The target is 2'-deoxynucleoside 5'-phosphate N-hydrolase 1 from Candidatus Thorarchaeota.

Target sequence: MKKARIYWANALFSDADRKFNEVSVERVRAEGHTIFLPQEAFKDDADPTNEEIFRIDTQDLQSSDIVVACLDQFPIDSGVACEIGVAYASSIPVIGLYTDIRSNRKGPGRMYKNQYVLGAIEVNGEIVESIEELIKAIPKYL

Starting nanobody, numbered sequentially along the chain: EVQLVESGGGVVQPGGSLRLSCVASRIIVSGSTQAWYRQTPGNQRDWLATILLRGKTVYADSVKGRFTVSRDNAKNTVYLQMNSLRPEDTALYYCRDNLYKYWGQGTLVTVSS

In silico complex, binder last:
């Protein structure tokens, strides 16, 4: 099976965000993929500048085979949206991960996602709704 | 209004070749990613091949080396060249553009002796 180098793009601010990232990344690493997870890039006592964060994250993103971008925040996290744009400009496929259970809701209560951001994913990638679907999708873009 | 129309299916003997066509209207294939899938009755659609925005191609293990996806931007058409066909390749074949999530009618390929 072909293995990917993956940049993991998600919010990392709340305990819930960090826990979701840890569990999800472990599932994908178990398939043999290498993942850069930004919350792992600095030691607990580090205090990186904005430029340091941007440079480290962007360098790894631009050397990746695939970007996985979580879309669960409402609105989509601004850092994630920027990273999707960088991936598009770098010709790196993006797989959007949208696990919000309201994703299949029909009728007037349907949650809106920014069309420009979704378009930037879909021209060179796809959106999936679970880690299982993500794992199956990765080989389609290597 | 947006359509991707599959054609080129037919009946062939094992070991034979076919070229499938996917003609797009109201979208430009060079501005997007397309993929080929196939489906047998009672089963999910199986992914076969992807042609990415910049022309990189990716193949499922089951067809790698036998199938080739390509794009002719002047004709706004995506092709699937299928060589060394086997009875298990018998299926309804679909193309899909990543921006437009609807399935067409497909084109039937039958491989039988």
């Amino acid at each position: 099976m072909k293995k990917a180098r993956i940049y993991w793009a998600n919010a990392l601010f709340s305990d819930a965000d960090r826990k979701f990232n840890e569990v999800s990344v472990e599932r994908v690493r178990a398939e043999g993929h290498t993942i850069f997870l930004p919350q792992e890039a600095f030691k607990d006592d580090a205090d990186p500048t904005n430029e340091e964060i941007f440079r480290i994250d962007t360098q790894d993103l631009q050397s990746s085979d695939i970007v996985v971008a979580c879309l669960d925040q409402f609105p989509i996290d601004s850092g994630v949206a920027c990273e999707i744009g960088v991936a598009y400009a770098s010709s790196i496929p993006v797989i959007g991960l949208y696990t919000d259970i309201r994703s299949n809701r029909k009728g007037p209560g349907r949650m809106y996602k920014n069309q420009y951001v979704l378009g930037a994913i879909e021209v060179n990638g796809e959106i999936v709704e679970s880690i299982e679907e993500l794992i199956k999708a990765i080989p389609k873009y290597l | 209004e947006v359509q991707l129309v599959e054609s080129g299916g037919g009946v062939v003997q094992p070991g034979g070749s076919l070229r499938l066509s996917c003609v797009a209207s109201r979208i430009i294939v060079s501005g997007s990613t397309q993929a080929w899938y196939r489906q047998t009755p009672g089963n999910q659609r199986d992914w076969l091949a992807t042609i990415l925005l910049r022309g990189k191609t990716v193949y499922a293990d089951s067809v790698k080396g036998r199938f080739t996806v390509s794009r002719d931007n002047a004709k706004n058409t995506v092709y699937l060249q299928m060589n060394s066909l086997r009875p298990e390749d018998t299926a309804l074949y679909y193309c899909r553009d990543n921006l437009y999530k609807y399935w067409g009618q497909g084109t039937l390929v039958t491989v039988s002796s």

All structures and binding outcomes here are computed predictions, and none has been measured experimentally.

The first mutant combines L53W and L99Y. In the starting nanobody, our initial incumbent, Leu53 of CDR2 rests against the target's Tyr88, Val123 and Asn124 and hydrogen-bonds to Asn124 through its backbone. Leu99 of CDR3 lies against the target's Glu122 and Val123. The predicted effect is strongly negative, and no reliable binding arrangement emerges. One or both aromatic rings may be too large for a site that accommodates leucine.

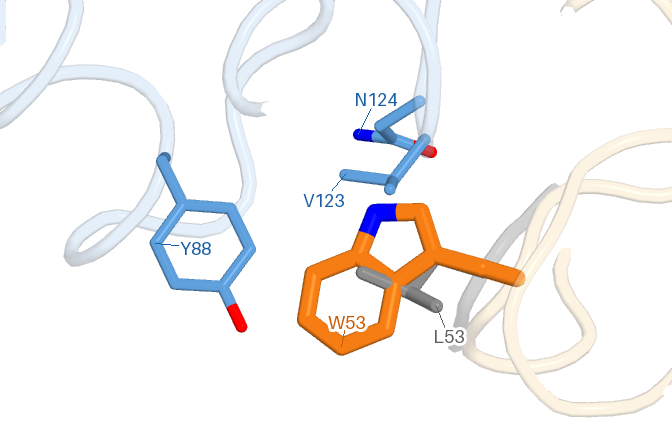
L53W beside target Tyr88, Val123 and Asn124, with the old side chain in gray, the new one in orange and target residues in blue. Dashes in these pictures mark polar contacts in a single prediction; the discussion ignores those that don't recur across predictions.

The next mutant carries G31L, K56R and V58G. Gly31 of CDR1 grazes the target's Val123. In CDR2, Lys56 brushes the target's Tyr141 and Leu142, while Val58 sits against Lys140, Tyr141 and Leu142. Predicted binding is reduced. Leu31 adds no substantial contact, and although Arg56 gains a hydrogen bond to the Tyr141 backbone, Gly58 keeps only a faint touch on Leu142. The binder's Thr50 also loses its hydrogen bond to the Lys140 backbone. Removing the side chain at 58 plausibly costs more than the arginine supplies.

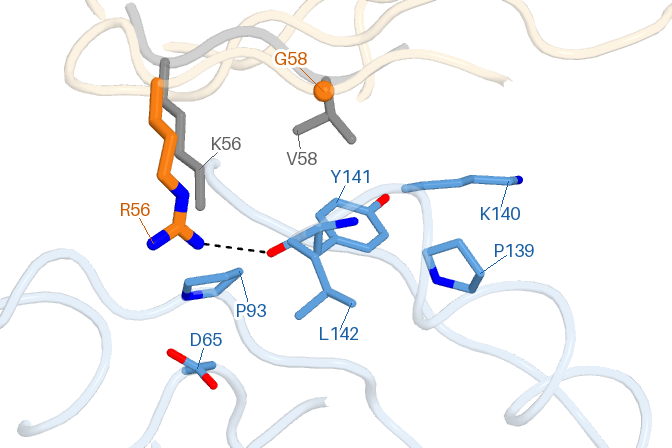
V58G and K56R near target Lys140, Tyr141 and Leu142.

T50Y, L52F and R54N all fall in CDR2. Thr50 hydrogen-bonds to the target's Lys140 backbone, Leu52 leans on Tyr141, and Arg54 lies against Ser91 and hydrogen-bonds to it. This mutant comes out far behind in the prediction, with no dependable placement on the target. The new rings could crowd the surface around Lys140 and Tyr141, and asparagine may be too short to reach Ser91, but these effects cannot be separated.

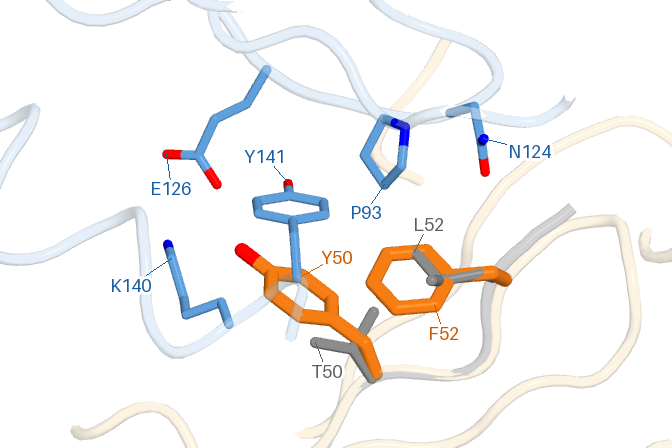
T50Y and L52F overlaid on the incumbent's pose, near target Lys140 and Tyr141.

Now K56R is paired with S32G. Ser32 of CDR1 has only marginal contact with the target's Val123, as Lys56 does with Tyr141 and Leu142. The pair is predicted to stabilize the complex, and this mutant becomes the incumbent. Arg56 again hydrogen-bonds to the Tyr141 backbone, Gly32 remains marginal, and the binder's Thr33 gives up its hydrogen bond to Asn124. Arginine's broad guanidinium group suits an exposed backbone carbonyl, though the flexibility of glycine may also contribute.

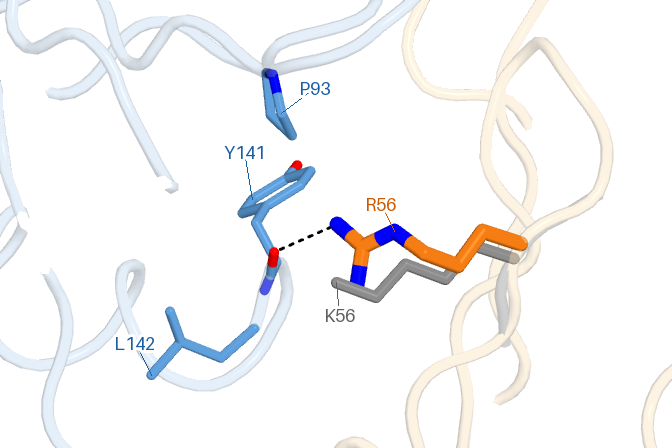
K56R with target Pro93, Tyr141 and Leu142.

L52I, R56G and V58A alter the CDR2 residues around the target's Tyr141. Leu52 and Val58 both touch that residue, Val58 also meets Lys140 and Leu142, and Arg56 bonds to the Tyr141 backbone. Predicted affinity is much lower, and the binder's position becomes uncertain. Glycine cannot reproduce arginine's side-chain bond, alanine covers less surface than valine, and isoleucine branches closer to the backbone than leucine. Together they probably loosen the hold on the end of the target chain.

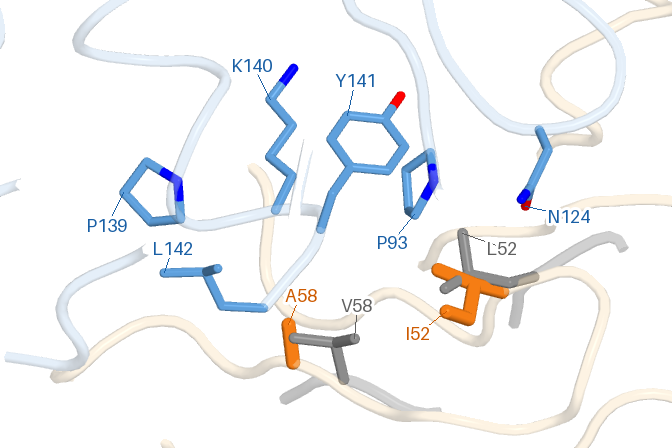
V58A and L52I near target Lys140, Tyr141 and Leu142.

N98R is a single mutation in CDR3, where Asn98 hydrogen-bonds to the target's Gly125 backbone and to Tyr141. It is predicted to destabilize the complex severely, leaving no trustworthy pose. A short amide can both donate and accept hydrogen bonds at close range. Arginine is much longer, charged and essentially only a donor, so it probably cannot bridge the same partners.

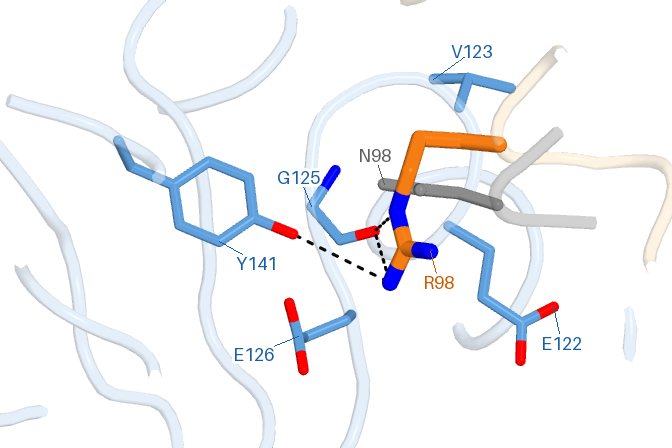
N98R among target Glu122, Gly125, Glu126 and Tyr141.

Another mutant brings together L53A, R56Y and N98T. Leu53 contacts the target's Tyr88, Val123 and Asn124, Arg56 bonds to the Tyr141 backbone, and Asn98 links Gly125 with Tyr141. Predicted binding is greatly reduced, and the complex has no well-defined geometry. Alanine gives up most of leucine's nonpolar surface, while tyrosine and threonine place their hydrogen-bonding groups differently from the residues they replace. Any of these could be responsible.

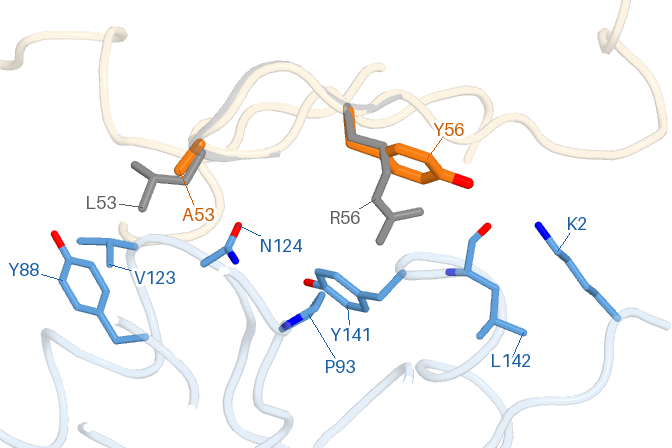
R56Y and L53A overlaid on the incumbent's pose, with target Tyr88, Val123, Asn124 and Tyr141.

I28R changes a CDR1 residue that has no persistent contact with the target. Predicted binding is essentially unchanged, and the incumbent keeps Ile28. Arg28 finds no lasting partner either, which likely explains why exchanging a hydrophobic side chain for a charged one matters so little here.

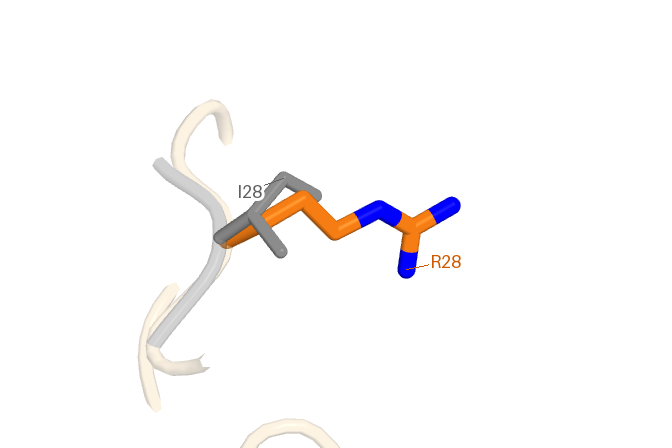
I28R, with no target residue close enough to be drawn.

R56Y is then tested alone, replacing the arginine that bonds to the target's Tyr141 backbone. The mutant falls far behind in the prediction and cannot be positioned with confidence. This mutation is therefore sufficient for a large predicted loss, and the earlier combination with L53A and N98T says little about those two. Since the starting lysine is tolerated without that bond, the rigid ring or the missing positive charge is probably part of the problem.

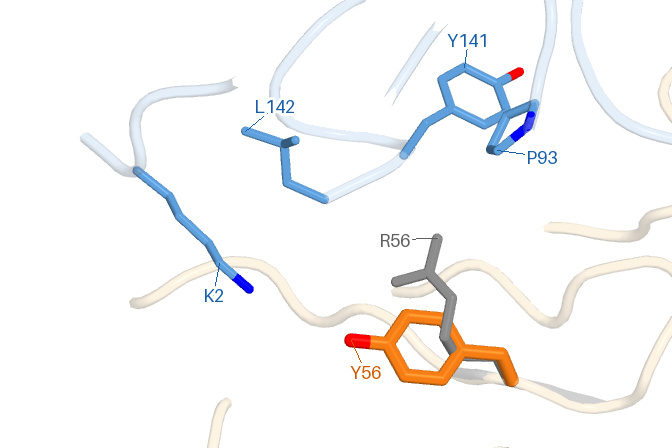
R56Y near target Lys2, Pro93, Tyr141 and Leu142.

L53I, V58K and Y100F come next. Leu53 lies against the target's Tyr88, Val123 and Asn124, and Val58 against Lys140, Tyr141 and Leu142, whereas Tyr100 of CDR3 makes no consistent contact. The predicted effect is strongly negative, with no convincing bound arrangement. Lys58 would bring a long, positive side chain close to the target's Lys140, and isoleucine may fit poorly in leucine's place. Neither explanation is tested separately.

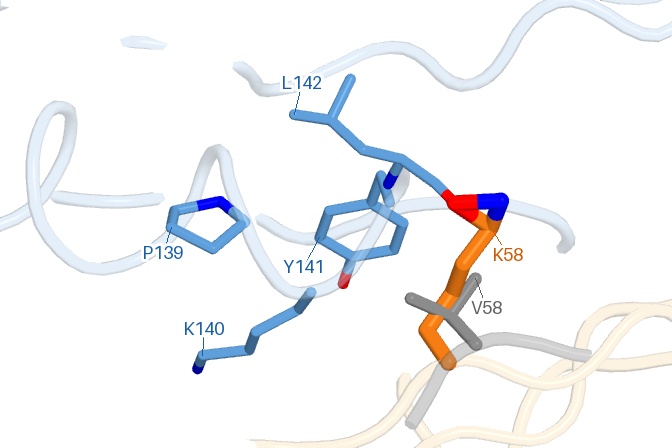
V58K beside target Pro139, Lys140, Tyr141 and Leu142.

L52T and L99D replace two leucines with polar residues. In the incumbent, Leu52 touches the target's Tyr141 and Leu99 touches Glu122. Predicted affinity is far lower, and no reliable pose is found. Threonine offers Tyr141 less hydrophobic surface, and aspartate would put a negative charge beside a glutamate. Leucine can lie along the nonpolar part of Glu122 without such repulsion.

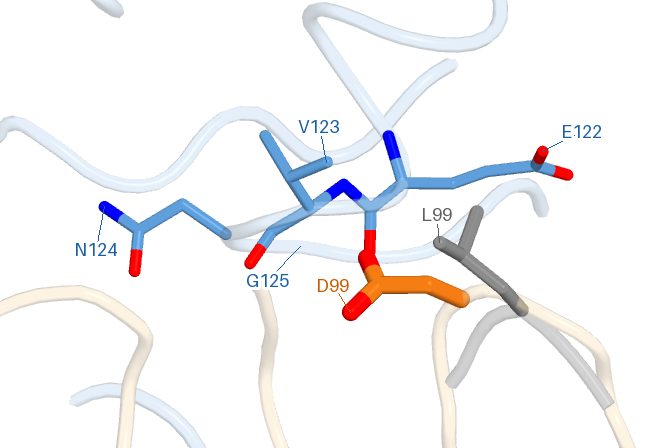
L99D overlaid on the incumbent's pose, with target Glu122, Val123, Asn124 and Gly125.

G32F is combined with T50N. Gly32 skims the target's Val123, and Thr50 hydrogen-bonds to the Lys140 backbone. The mutant comes out well behind in the prediction, by a large margin. Yet Phe32 now rests against Val123 and Asn50 preserves the bond to Lys140, so the contacts do not explain the loss. Strain within the binder is one possibility.

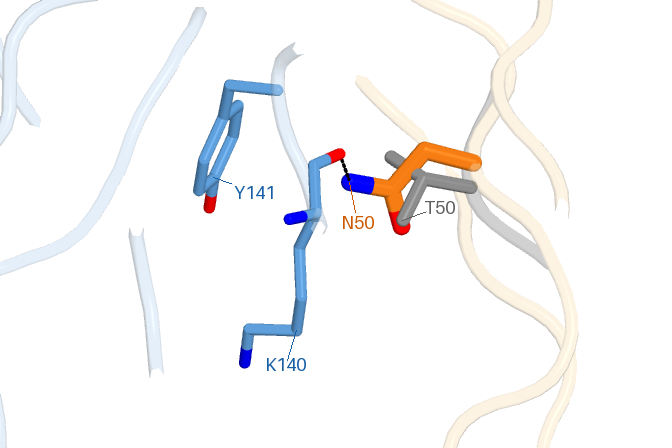
T50N next to target Lys140 and Tyr141.

I28R returns together with V58S and K101R. Val58 sits against the target's Lys140, Tyr141 and Leu142. Ile28 has no steady partner, and neither does Lys101 of CDR3, although it paired with Glu122 in the starting design. Predicted binding is improved, and all three mutations enter the incumbent. Ser58 stays against Lys140 and hydrogen-bonds to the backbones of Lys140 and Leu142, while Arg101 forms a salt bridge with Glu122. Arg28 remains unengaged, and the binder's Leu53 loses contact with Val123.

Serine offers a short-range hydroxyl that the glycine, alanine and lysine tried at 58 all lack. Because I28R alone made no clear difference, V58S and K101R are the likelier contributors, but their shares are unknown.

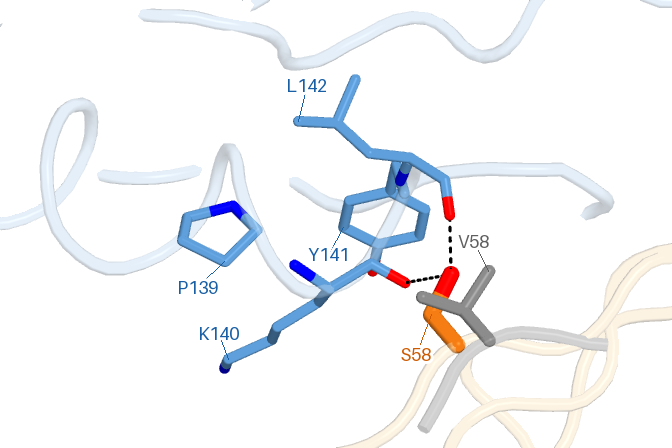
V58S with target Pro139, Lys140, Tyr141 and Leu142.

L53F replaces the leucine that now contacts the target's Tyr88 and Asn124 and bonds to Asn124 through its backbone. The mutation is predicted to destabilize the complex greatly. Phe53 lies against Ser91 and Asn124, giving up both Tyr88 and the backbone bond. The binder's Thr33 loses its hydrogen bonds to the Val123 backbone, and new contacts of Thr33 with Asn124 and Arg56 with Leu142 do not compensate. The ring appears to shift the binder out of register, suggesting that this site is sensitive to side-chain shape.

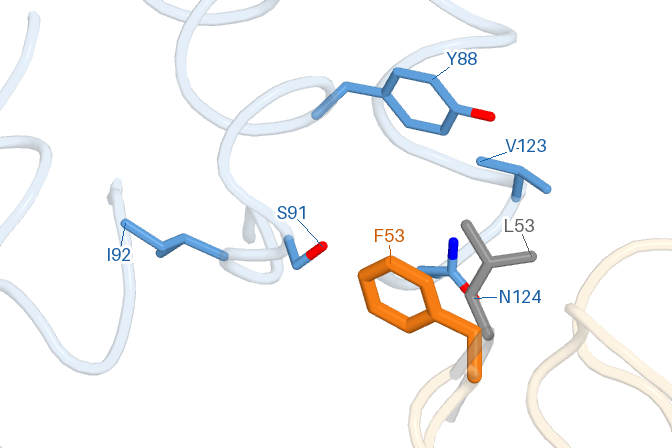
L53F among target Tyr88, Ser91, Val123 and Asn124.

T50V, L52V and L53A make another CDR2 combination. Thr50 bonds to the target's Lys140 backbone, Leu52 meets Tyr141, and Leu53 meets Tyr88 and Asn124. Predicted binding is sharply reduced, and the binder has no settled position. Valine resembles threonine in shape but lacks its hydroxyl, and shortening both leucines probably leaves gaps against the target's tyrosines. The loss cannot be assigned to any one mutation.

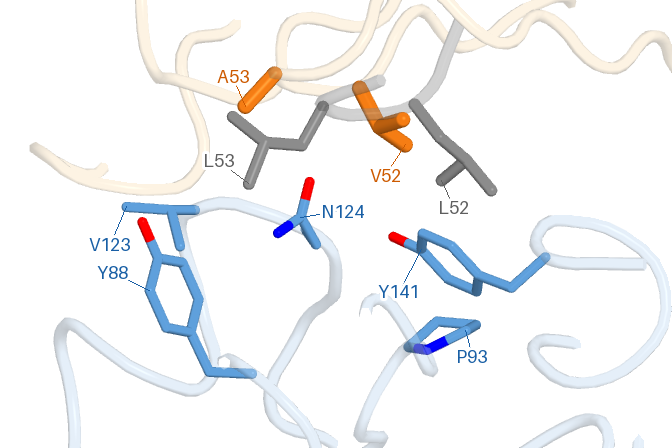
L53A and L52V near target Tyr88, Asn124 and Tyr141.

G31K places a lysine in CDR1, where Gly31 only grazes the target's Val123. Predicted affinity is higher, and the mutant becomes the incumbent. Lys31 has similarly faint contact with Val123, so no new interaction explains the gain. The loop's conformation or long-range electrostatics may be involved. The earlier leucine here came with other mutations and offers no clean comparison.

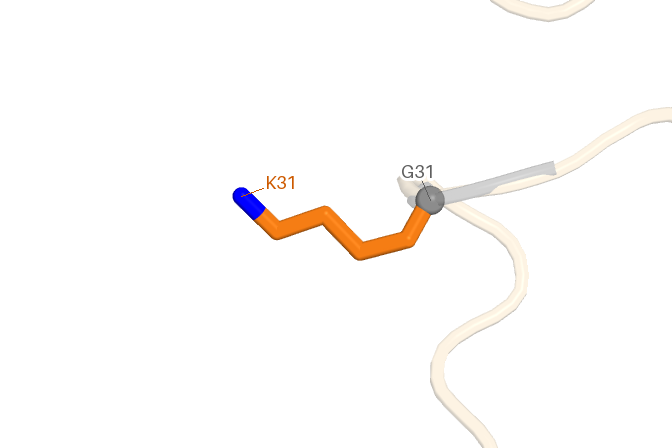
G31K, with no target residue near enough to be shown.

This mutant is the best design overall, carrying I28R, G31K, S32G, K56R, V58S and K101R. It comes out far ahead of the starting nanobody in the prediction, and its interface is modelled with confidence.

Final sequence: EVQLVESGGGVVQPGGSLRLSCVASRIRVSKGTQAWYRQTPGNQRDWLATILLRGRTSYADSVKGRFTVSRDNAKNTVYLQMNSLRPEDTALYYCRDNLYRYWGQGTLVTVSS

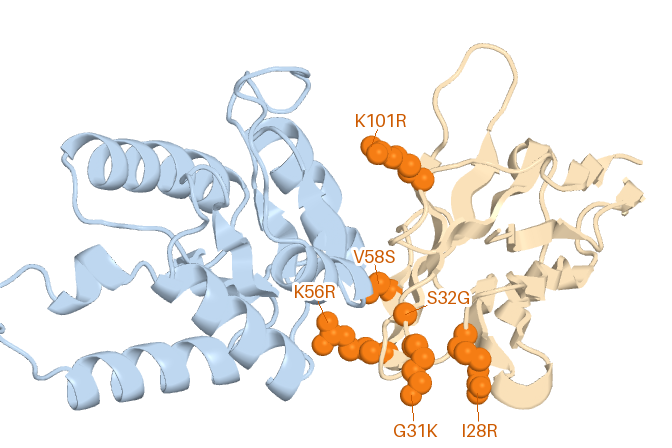
The whole final complex, with the target in pale blue, the binder in pale orange and the side chains that differ from the start as orange spheres.

For this target, the predictions favor a binder that hydrogen-bonds to exposed backbone in two stretches, Val123 to Gly125 and Lys140 to Leu142. The binder's Thr33 engages Val123, and the compact amide of Asn98 joins the Gly125 backbone to the target's Tyr141. Along the second stretch, small hydroxyl-bearing residues suit binder positions 50 and 58, which bond to Lys140 and Leu142, while arginine at 56 reaches Tyr141. Arg54 adds a bond to the target's Ser91.

Nonpolar contact comes from the binder's framework Trp47 against Pro139 and Lys140, and from Leu52 against Tyr141, Leu53 against Tyr88 and Asn124, and Leu99 against Glu122. Every mutant that replaces one of these leucines has much lower predicted affinity, although only position 53 is tested alone. Lysine at 31 is favored for reasons the contacts leave open, and position 28 accepts isoleucine or arginine. Arg101 is retained, but its salt bridge is not an established contact in the final model.

The predictions argue most directly against phenylalanine at 53, tyrosine at 56 and arginine at 98. Combined mutations also suggest avoiding rings at 32, 50, 52 and 99, glycine, alanine or lysine at 58, and a negative charge facing the target's Glu122.